Designing a minibinder against a Eubacteriales response regulator

The target, a response regulator from Eubacteriales or possibly one domain of it: MKKIVIIDDEYFFRQALIKYVRSFKDEFTVVGDAGNGKLGIELIEQYHPEIILIDISMPQMTGFDVISYIQKQALQTRFIIISGYDKFEYAQKAIQMGVQDFLLKPVTVESLHKSLRQTSERIDQEVKKDQNLEVLDKKKAKLSKLYETFCSITVCKKR

The starting binder, 65 residues long: SQEEENEIMLALQEIAVKVKKAKKKYKKNKKAQKALDKAQKILDAIYRFLFDDDGTEEELLAAAQ

The predicted pose of the binder on its target:
């Protein structure tokens, strides 16, 4: 079950998104919601959610400011932007920042579910890749020790 | 029904988007900001009345005044 934080300065949209996510039952759970970027960052740092639903146009700290701040923290979280503005500039910036998806308000329950499932699948694939790399690194360490042992028993010539 | 709730939710979302866009467009107009803040409060009260167990008709009517 993937953990979600919702960040939107509008009470209505936070409640609407919470209701949609709850209808997906055992797939996702909302662990927090925030009305501004500062509180949103605190929730992300507290709960370490896998997925963040975030609006761009918020007072004081934009959704892009939140994404930039969190990405500098080396946290393994994924962002889905949900915006009322269909601006090419926003979509271009979202791509540059590596955001998982960009949804335009109004958001249907179906489009949100699809975006969340696709994001969840990408997270799962990255976890598998990291596990495979960890296994490979352990194998490399074993091989390195065997090579050192072999060289200490025999004269290893680098030619 | 669930289909009817989804349609109502989409309609409310459209209103919310328009209100927020208007707040940005008329940012320096104090009368417009006050009216748009009231519209936002009415929207929130409508959501609570329709979808929240503790929403009341009295709350909705008060927000509309």
């Amino acid at each position: 079950m993937k953990k979600i934080v919702i960040i939107d300065d509008e009470y209505f949209f936070r409640q609407a998104l919470i209701k949609y996510v709850r209808s997906f039952k055992d797939e996702f759970t909302v662990v927090g919601d925030a009305g501004n970027g500062k509180l949103g960052i605190e929730l992300i740092e507290q709960y370490h959610p896998e997925i963040i639903l975030i609006d761009i146009s918020m007072p004081q700290m934009t959704g892009f400011d939140v994404i930039s701040y969190i990405q500098k923290q080396a946290l393994q979280t994924r962002f889905i932007i949900i915006s009322g503005y269909d601006k090419f500039e926003y979509a271009q910036k979202a791509i540059q920042m590596g955001v998982q998806d960009f949804l335009l308000k109004p958001v249907t329950v179906e489009s949100l579910h699809k975006s969340l499932r696709q994001t969840s699948e990408r997270i799962d694939q990255e976890v598998k890749k990291d596990q495979n790399l960890e296994v490979l690194d352990k194998k490399k360490a074993k091989l390195s020790k065997l090579y050192e042992t072999f060289c200490s028993i025999t004269v290893c010539k680098k030619r | 029904s669930q289909e009817e709730e989804n349609e109502i939710m989409l309609a409310l979302q459209e209103i919310a988007v328009k209100v927020k866009k208007a707040k940005k467009k008329y940012k320096k107009n104090k009368k417009a900001q006050k009216a748009l803040d009231k519209a936002q409060k009415i929207l929130d009260a409508i959501y609570r009345f329709l979808f929240d167990d503790d929403g009341t008709e009295e709350e909705l009517l008060a927000a509309a005044q």

The site centres on the target's helical residues Phe12 and Phe13, with Tyr11, Lys19 and Tyr20 nearby. Loops supply an acidic patch (Asp9, Glu10, Asp55), along with Gly84, Tyr85 and the stretch from Lys105 to Thr108. The binder lays its first helix across this surface, while its second meets the target's Tyr11, Phe12, Gln15 and Lys19. All structures here, and all verdicts on whether binding rises, falls or holds, come from computation rather than measurement.

What happens with histidine in place of the binder's Lys21?

Result: The mutation is predicted to improve binding, and this candidate becomes the running best. Both side chains hydrogen-bond to the backbone of the target's Gly84 and rest against its Tyr85. The contacts alone do not explain the gain, though a compact ring may suit the tyrosine better than a flexible, charged chain.

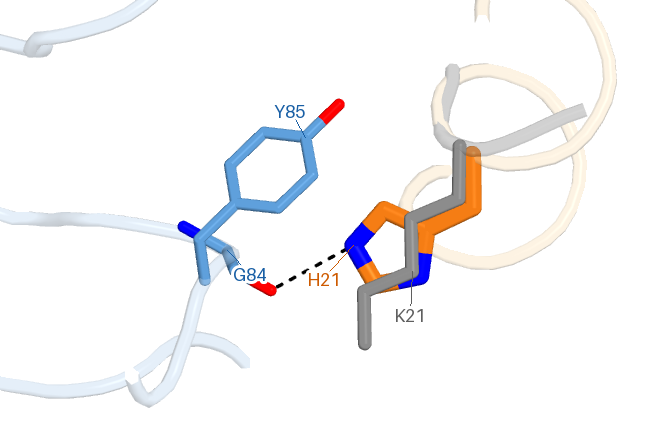
Histidine in place of Lys21 beside the target's Gly84 and Tyr85, with the old side chain gray, the new one orange and target residues blue. Dashes in these pictures mark polar contacts in a single prediction; the description keeps to bonds found in a majority of the models.

What about leucine in place of the binder's Met9, methionine in place of Leu12 and isoleucine in place of Leu43?

Result: Binding is predicted to improve, and all three mutations are carried forward. Each position still touches the target's Phe12, with Leu9 also keeping Ala16, Lys19 and Tyr20. The binder's Asn6 gains the target's Val109, while the binder's Lys20 and Tyr47 lose some contact. A better hydrophobic fit around Phe12 is plausible, but no single mutation can be credited.

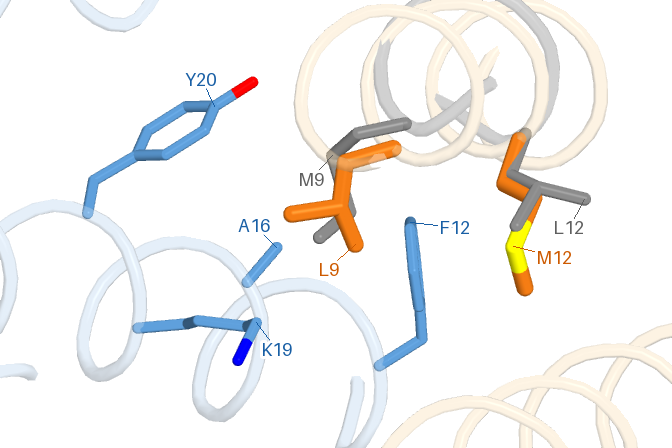
Leucine in place of Met9 and methionine in place of Leu12, with the target's Phe12, Ala16, Lys19 and Tyr20.

How does isoleucine fare in place of the binder's Glu14?

Result: Predicted binding is essentially unchanged, so glutamate stays. Either residue leans on the target's Pro106, a contact that seems indifferent to charge. A new salt bridge from the binder's Lys20 to the target's Glu10 brings no evident net benefit.

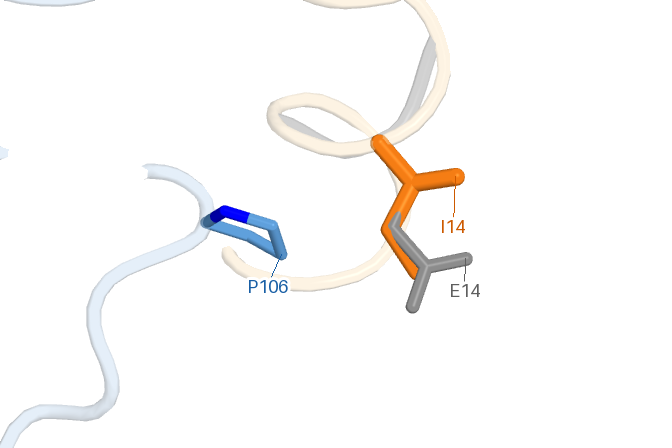
Isoleucine in place of Glu14, next to the target's Pro106.

What follows from tyrosine in place of the binder's Ala16, alanine in place of Gln40 and phenylalanine in place of Arg48?

Result: The set is predicted to impair binding greatly and is dropped. Tyr16 keeps alanine's contacts with the target's Phe12 and Phe13 and hydrogen-bonds to its Glu10, which position 40 no longer grazes. Phe48 meets the target's Tyr11, as arginine does. However, the binder's Lys20 trades salt bridges with the target's Asp9 and Asp55 for one with Glu10, and the binder's Glu5 loses its bridge to the target's Lys19. The bulky tyrosine may shift the helix, though its effect is not isolated.

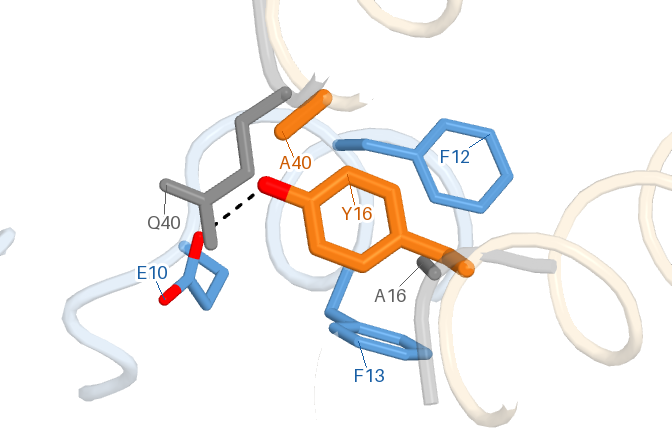
Tyrosine in place of Ala16 and alanine in place of Gln40, with the target's Glu10, Phe12 and Phe13.

Suppose the binder has threonine in place of Leu10, serine in place of Lys24 and glutamine in place of Phe51?

Result: This is predicted to impair binding severely, and none is kept. The candidate cannot be placed reliably on the target. In the running best, these positions touch the target's Pro106 and Thr108, Tyr85, and Lys19, respectively. Smaller or more polar residues may remove too much nonpolar surface at once.

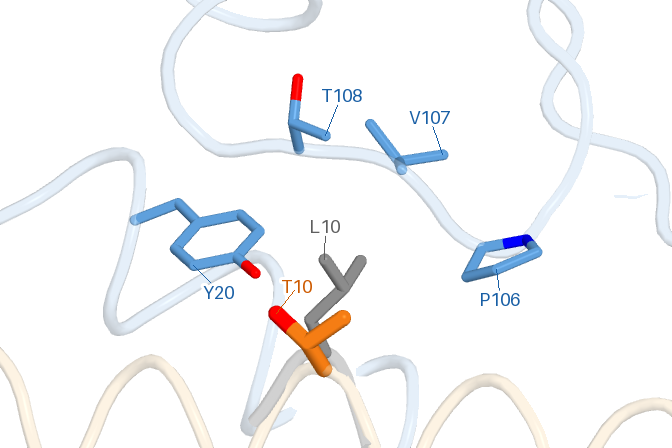
Threonine in place of Leu10, laid onto the earlier design's pose near the target's Tyr20, Pro106, Val107 and Thr108.

What comes of glutamate in place of the binder's Gln2, aspartate in place of Lys24 and proline in place of Asp53?

Result: Together they are predicted to improve binding, giving a new running best. Lys24 lies against the target's Tyr85 but near its like-charged Lys87, whereas Asp24 removes that repulsion and hydrogen-bonds to Tyr85. Position 2 still only brushes the target's Ser23, and loop position 53 makes no lasting contact. Elsewhere, the binder's Tyr47 regains a hydrogen bond to the backbone of the target's Gln15, and its Lys20 loses the bridge to the target's Asp55. The charge reversal is the likeliest cause, but is not tested alone.

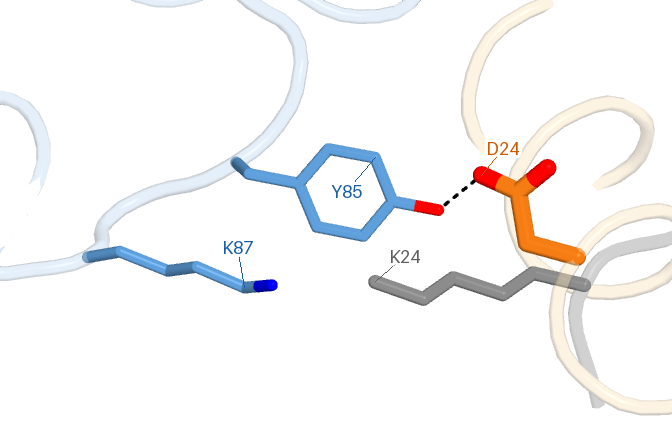
Aspartate in place of Lys24, with the target's Tyr85 and Lys87.

What does aspartate do in place of the binder's Met12?

Result: Alone, it is predicted to impair binding sharply, leaving no trustworthy model of the complex. Methionine, which stays, covers the target's Phe12, as leucine does in the starting binder. A short, charged side chain probably loses that cover and is costly to bury.

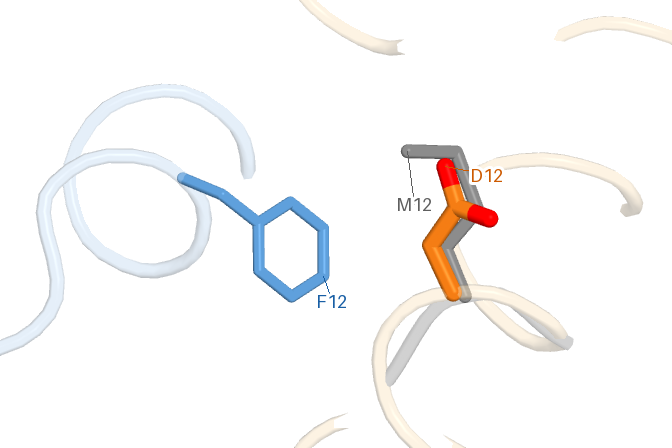
Aspartate in place of Met12, beside the target's Phe12.

How about valine in place of the binder's Leu10?

Result: Predicted binding holds level, and leucine is retained. Valine reaches the same target residues, Pro106 and Thr108, so a smaller hydrophobic group appears sufficient.

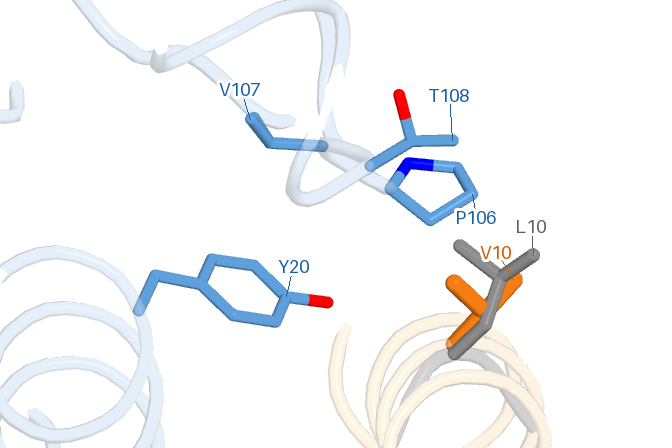
Valine in place of Leu10, with the target's Tyr20, Pro106, Val107 and Thr108.

What happens with tyrosine in place of the binder's Met12, isoleucine in place of Val17 and arginine in place of His21?

Result: The trio is predicted to impair binding heavily and is discarded. No dependable bound arrangement emerges. The original residues meet the target's Phe12, Phe13 and Lys105, and Gly84 and Tyr85, respectively. Every replacement is larger, so crowding is possible, but the blame cannot be assigned.

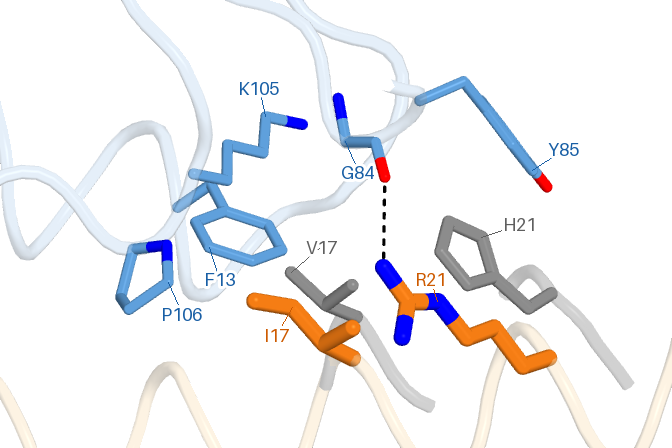
Isoleucine in place of Val17 and arginine in place of His21, with the target's Phe13, Gly84, Tyr85, Lys105 and Pro106.

And tryptophan in place of the binder's Gln13?

Result: This mutation is predicted to impair binding greatly, so glutamine remains. Glutamine sits among the target's Phe12, Phe13 and Pro106, hydrogen-bonding to its Tyr20 and the backbone of Val107. Tryptophan touches more of the target, including Ala16 and Leu17, but makes neither bond. The binder's Asp44 also loses its hydrogen bond to the target's Phe12 backbone. Extra surface apparently cannot replace well-placed polar groups here.

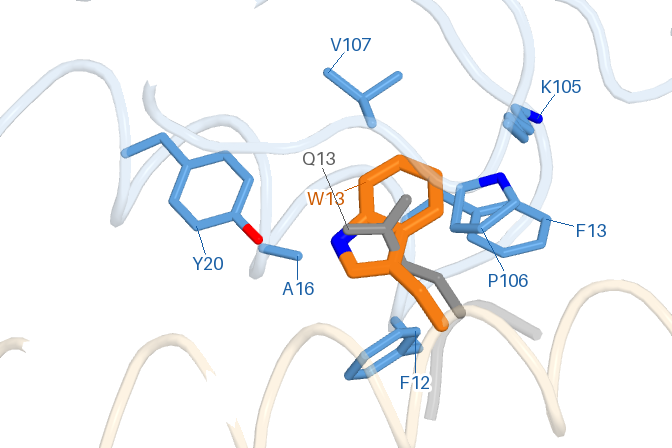
Tryptophan in place of Gln13, amid the target's Phe12, Phe13, Tyr20, Pro106 and Val107.

What is the effect of arginine in place of the binder's Lys41?

Result: Binding is predicted to stay much the same, and the running best stands. Neither of these positively charged residues makes sustained contact with the target.

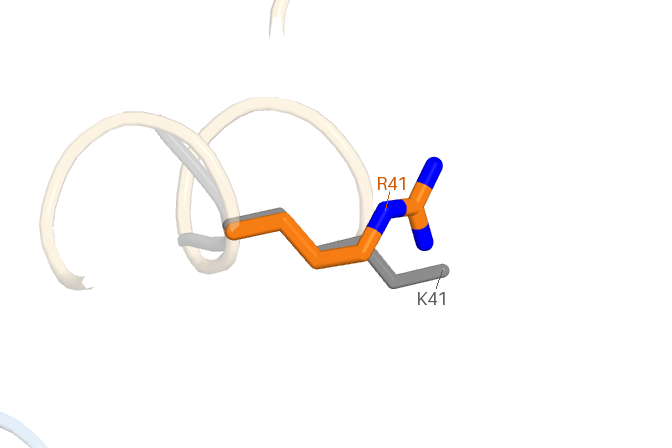
Arginine in place of Lys41, with no target residue close enough to be drawn.

How does isoleucine in place of the binder's Glu14 fare on the present running best?

Result: Again predicted binding hardly moves, and the mutation is not adopted. The contact with the target's Pro106 is preserved.

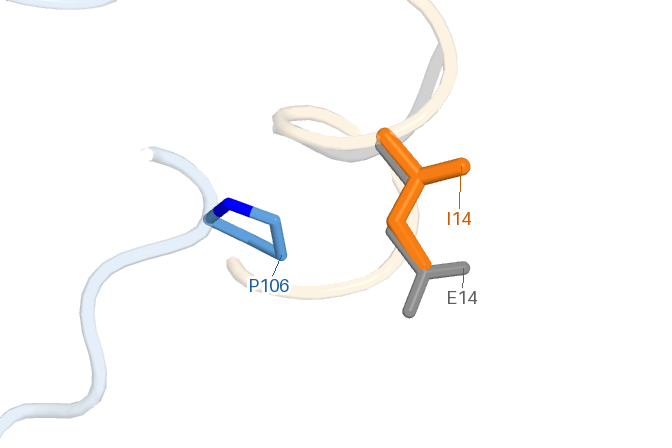
Isoleucine in place of Glu14, beside the target's Pro106.

What about isoleucine in place of the binder's Leu10, glutamate in place of Asp44 and tyrosine in place of Phe51?

Result: The combination is predicted to impair binding and is set aside. Ile10 keeps the target's Pro106 and Thr108, and Tyr51 keeps its Lys19. Glu44 still meets the target's Tyr11 but lacks aspartate's hydrogen bond to the Phe12 backbone, perhaps because it is too long. The binder's Glu5 and Asn6 also lose contacts, so the cause is uncertain.

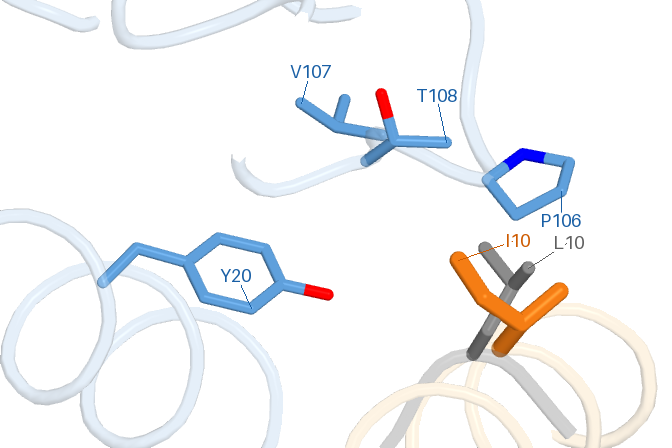
Isoleucine in place of Leu10, with the target's Tyr20, Pro106, Val107 and Thr108.

What does tyrosine do in place of the binder's Glu14?

Result: Predicted binding is about equal, so glutamate stays. Acidic, aliphatic and aromatic residues all touch the target's Pro106 from here, suggesting a permissive position.

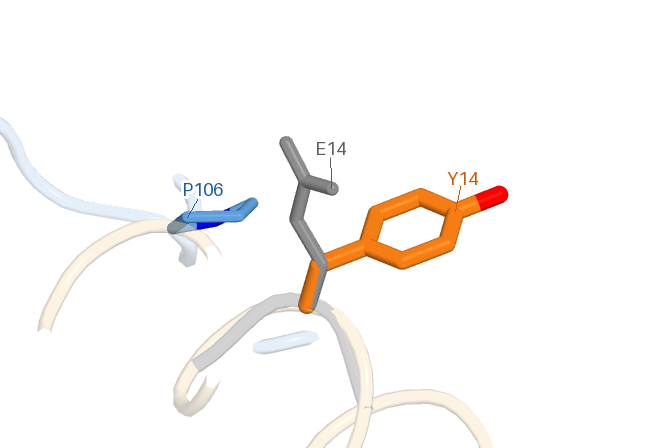
Tyrosine in place of Glu14, next to the target's Pro106.

What follows from histidine in place of the binder's Leu9, arginine in place of Lys20 and leucine in place of Ile43?

Result: These are predicted to impair binding by a wide margin, and none carries forward. His9 gains the target's Ala16 but loses Phe12, which both methionine and leucine reach. Arg20 keeps lysine's bonds to the target's Asp9 and Ser57 backbone and adds a salt bridge to Glu10. Leu43 still touches the target's Phe12, while the binder's Asp44 loses its hydrogen bond there. Weaker cover of Phe12 may be responsible, though no mutation is isolated.

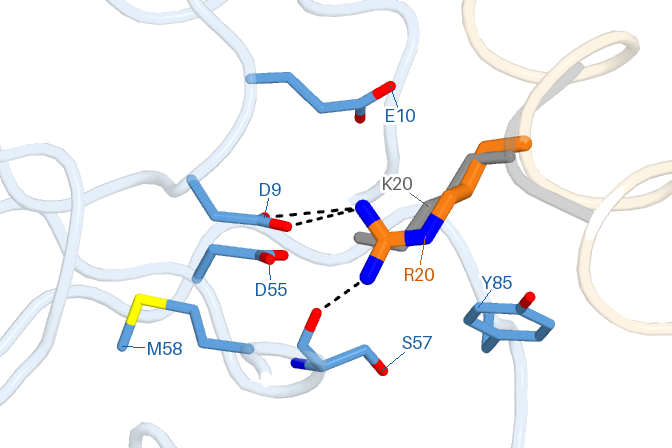
Arginine in place of Lys20, with the target's Asp9, Glu10, Asp55 and Ser57.

How does methionine fare in place of the binder's Asp52?

Result: No real change in binding is predicted, and aspartate is kept. Either way, this loop position only skims the target's Tyr11.

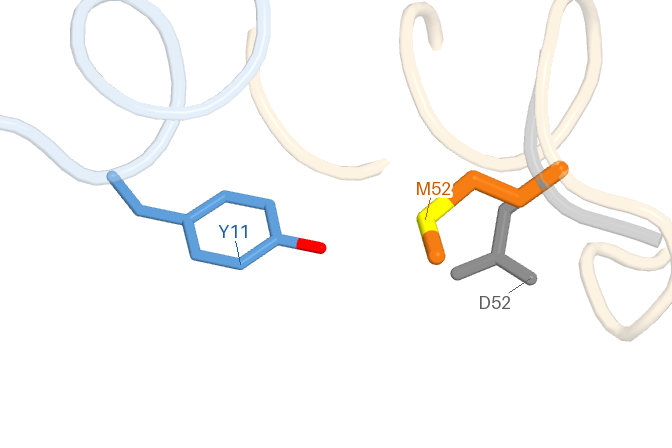
Methionine in place of Asp52, near the target's Tyr11.

The best design overall carries Glu2, Leu9, Met12, His21, Asp24, Ile43 and Pro53. Its interface is modelled with confidence, and it is predicted to bind far better than the starting binder.

Its sequence: SEEEENEILLAMQEIAVKVKHAKDKYKKNKKAQKALDKAQKIIDAIYRFLFDPDGTEEELLAAAQ

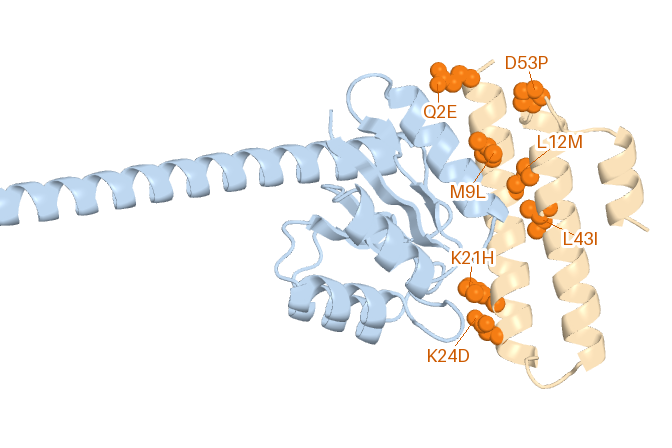
The final complex, with the target pale blue, the binder pale orange and side chains that differ from the start as orange spheres.

What does this target want from a binder? The predictions favor hydrophobic cover for its Phe12 and Phe13, supplied by the binder's Leu9, Met12, Ala16, Val17, Ile43 and Tyr47. They favor glutamine at binder position 13, bonded to the target's Tyr20 and Val107 backbone, and histidine at 21, beside the target's Gly84 and Tyr85. With less certainty, they favor an acid at binder position 24 near the target's Lys87, lysine at 20 facing its Asp9, and aspartate at 44 for its Phe12 backbone.

Leucine or valine serves at binder position 10, while 14, 41 and 52 tolerate the replacements tried. The clearest things to avoid are aspartate at 12 and tryptophan at 13. Added bulk at 16, 17 or 21 and polar residues at 9, 10 or 51 are also suspect, although that evidence comes only from combined mutations.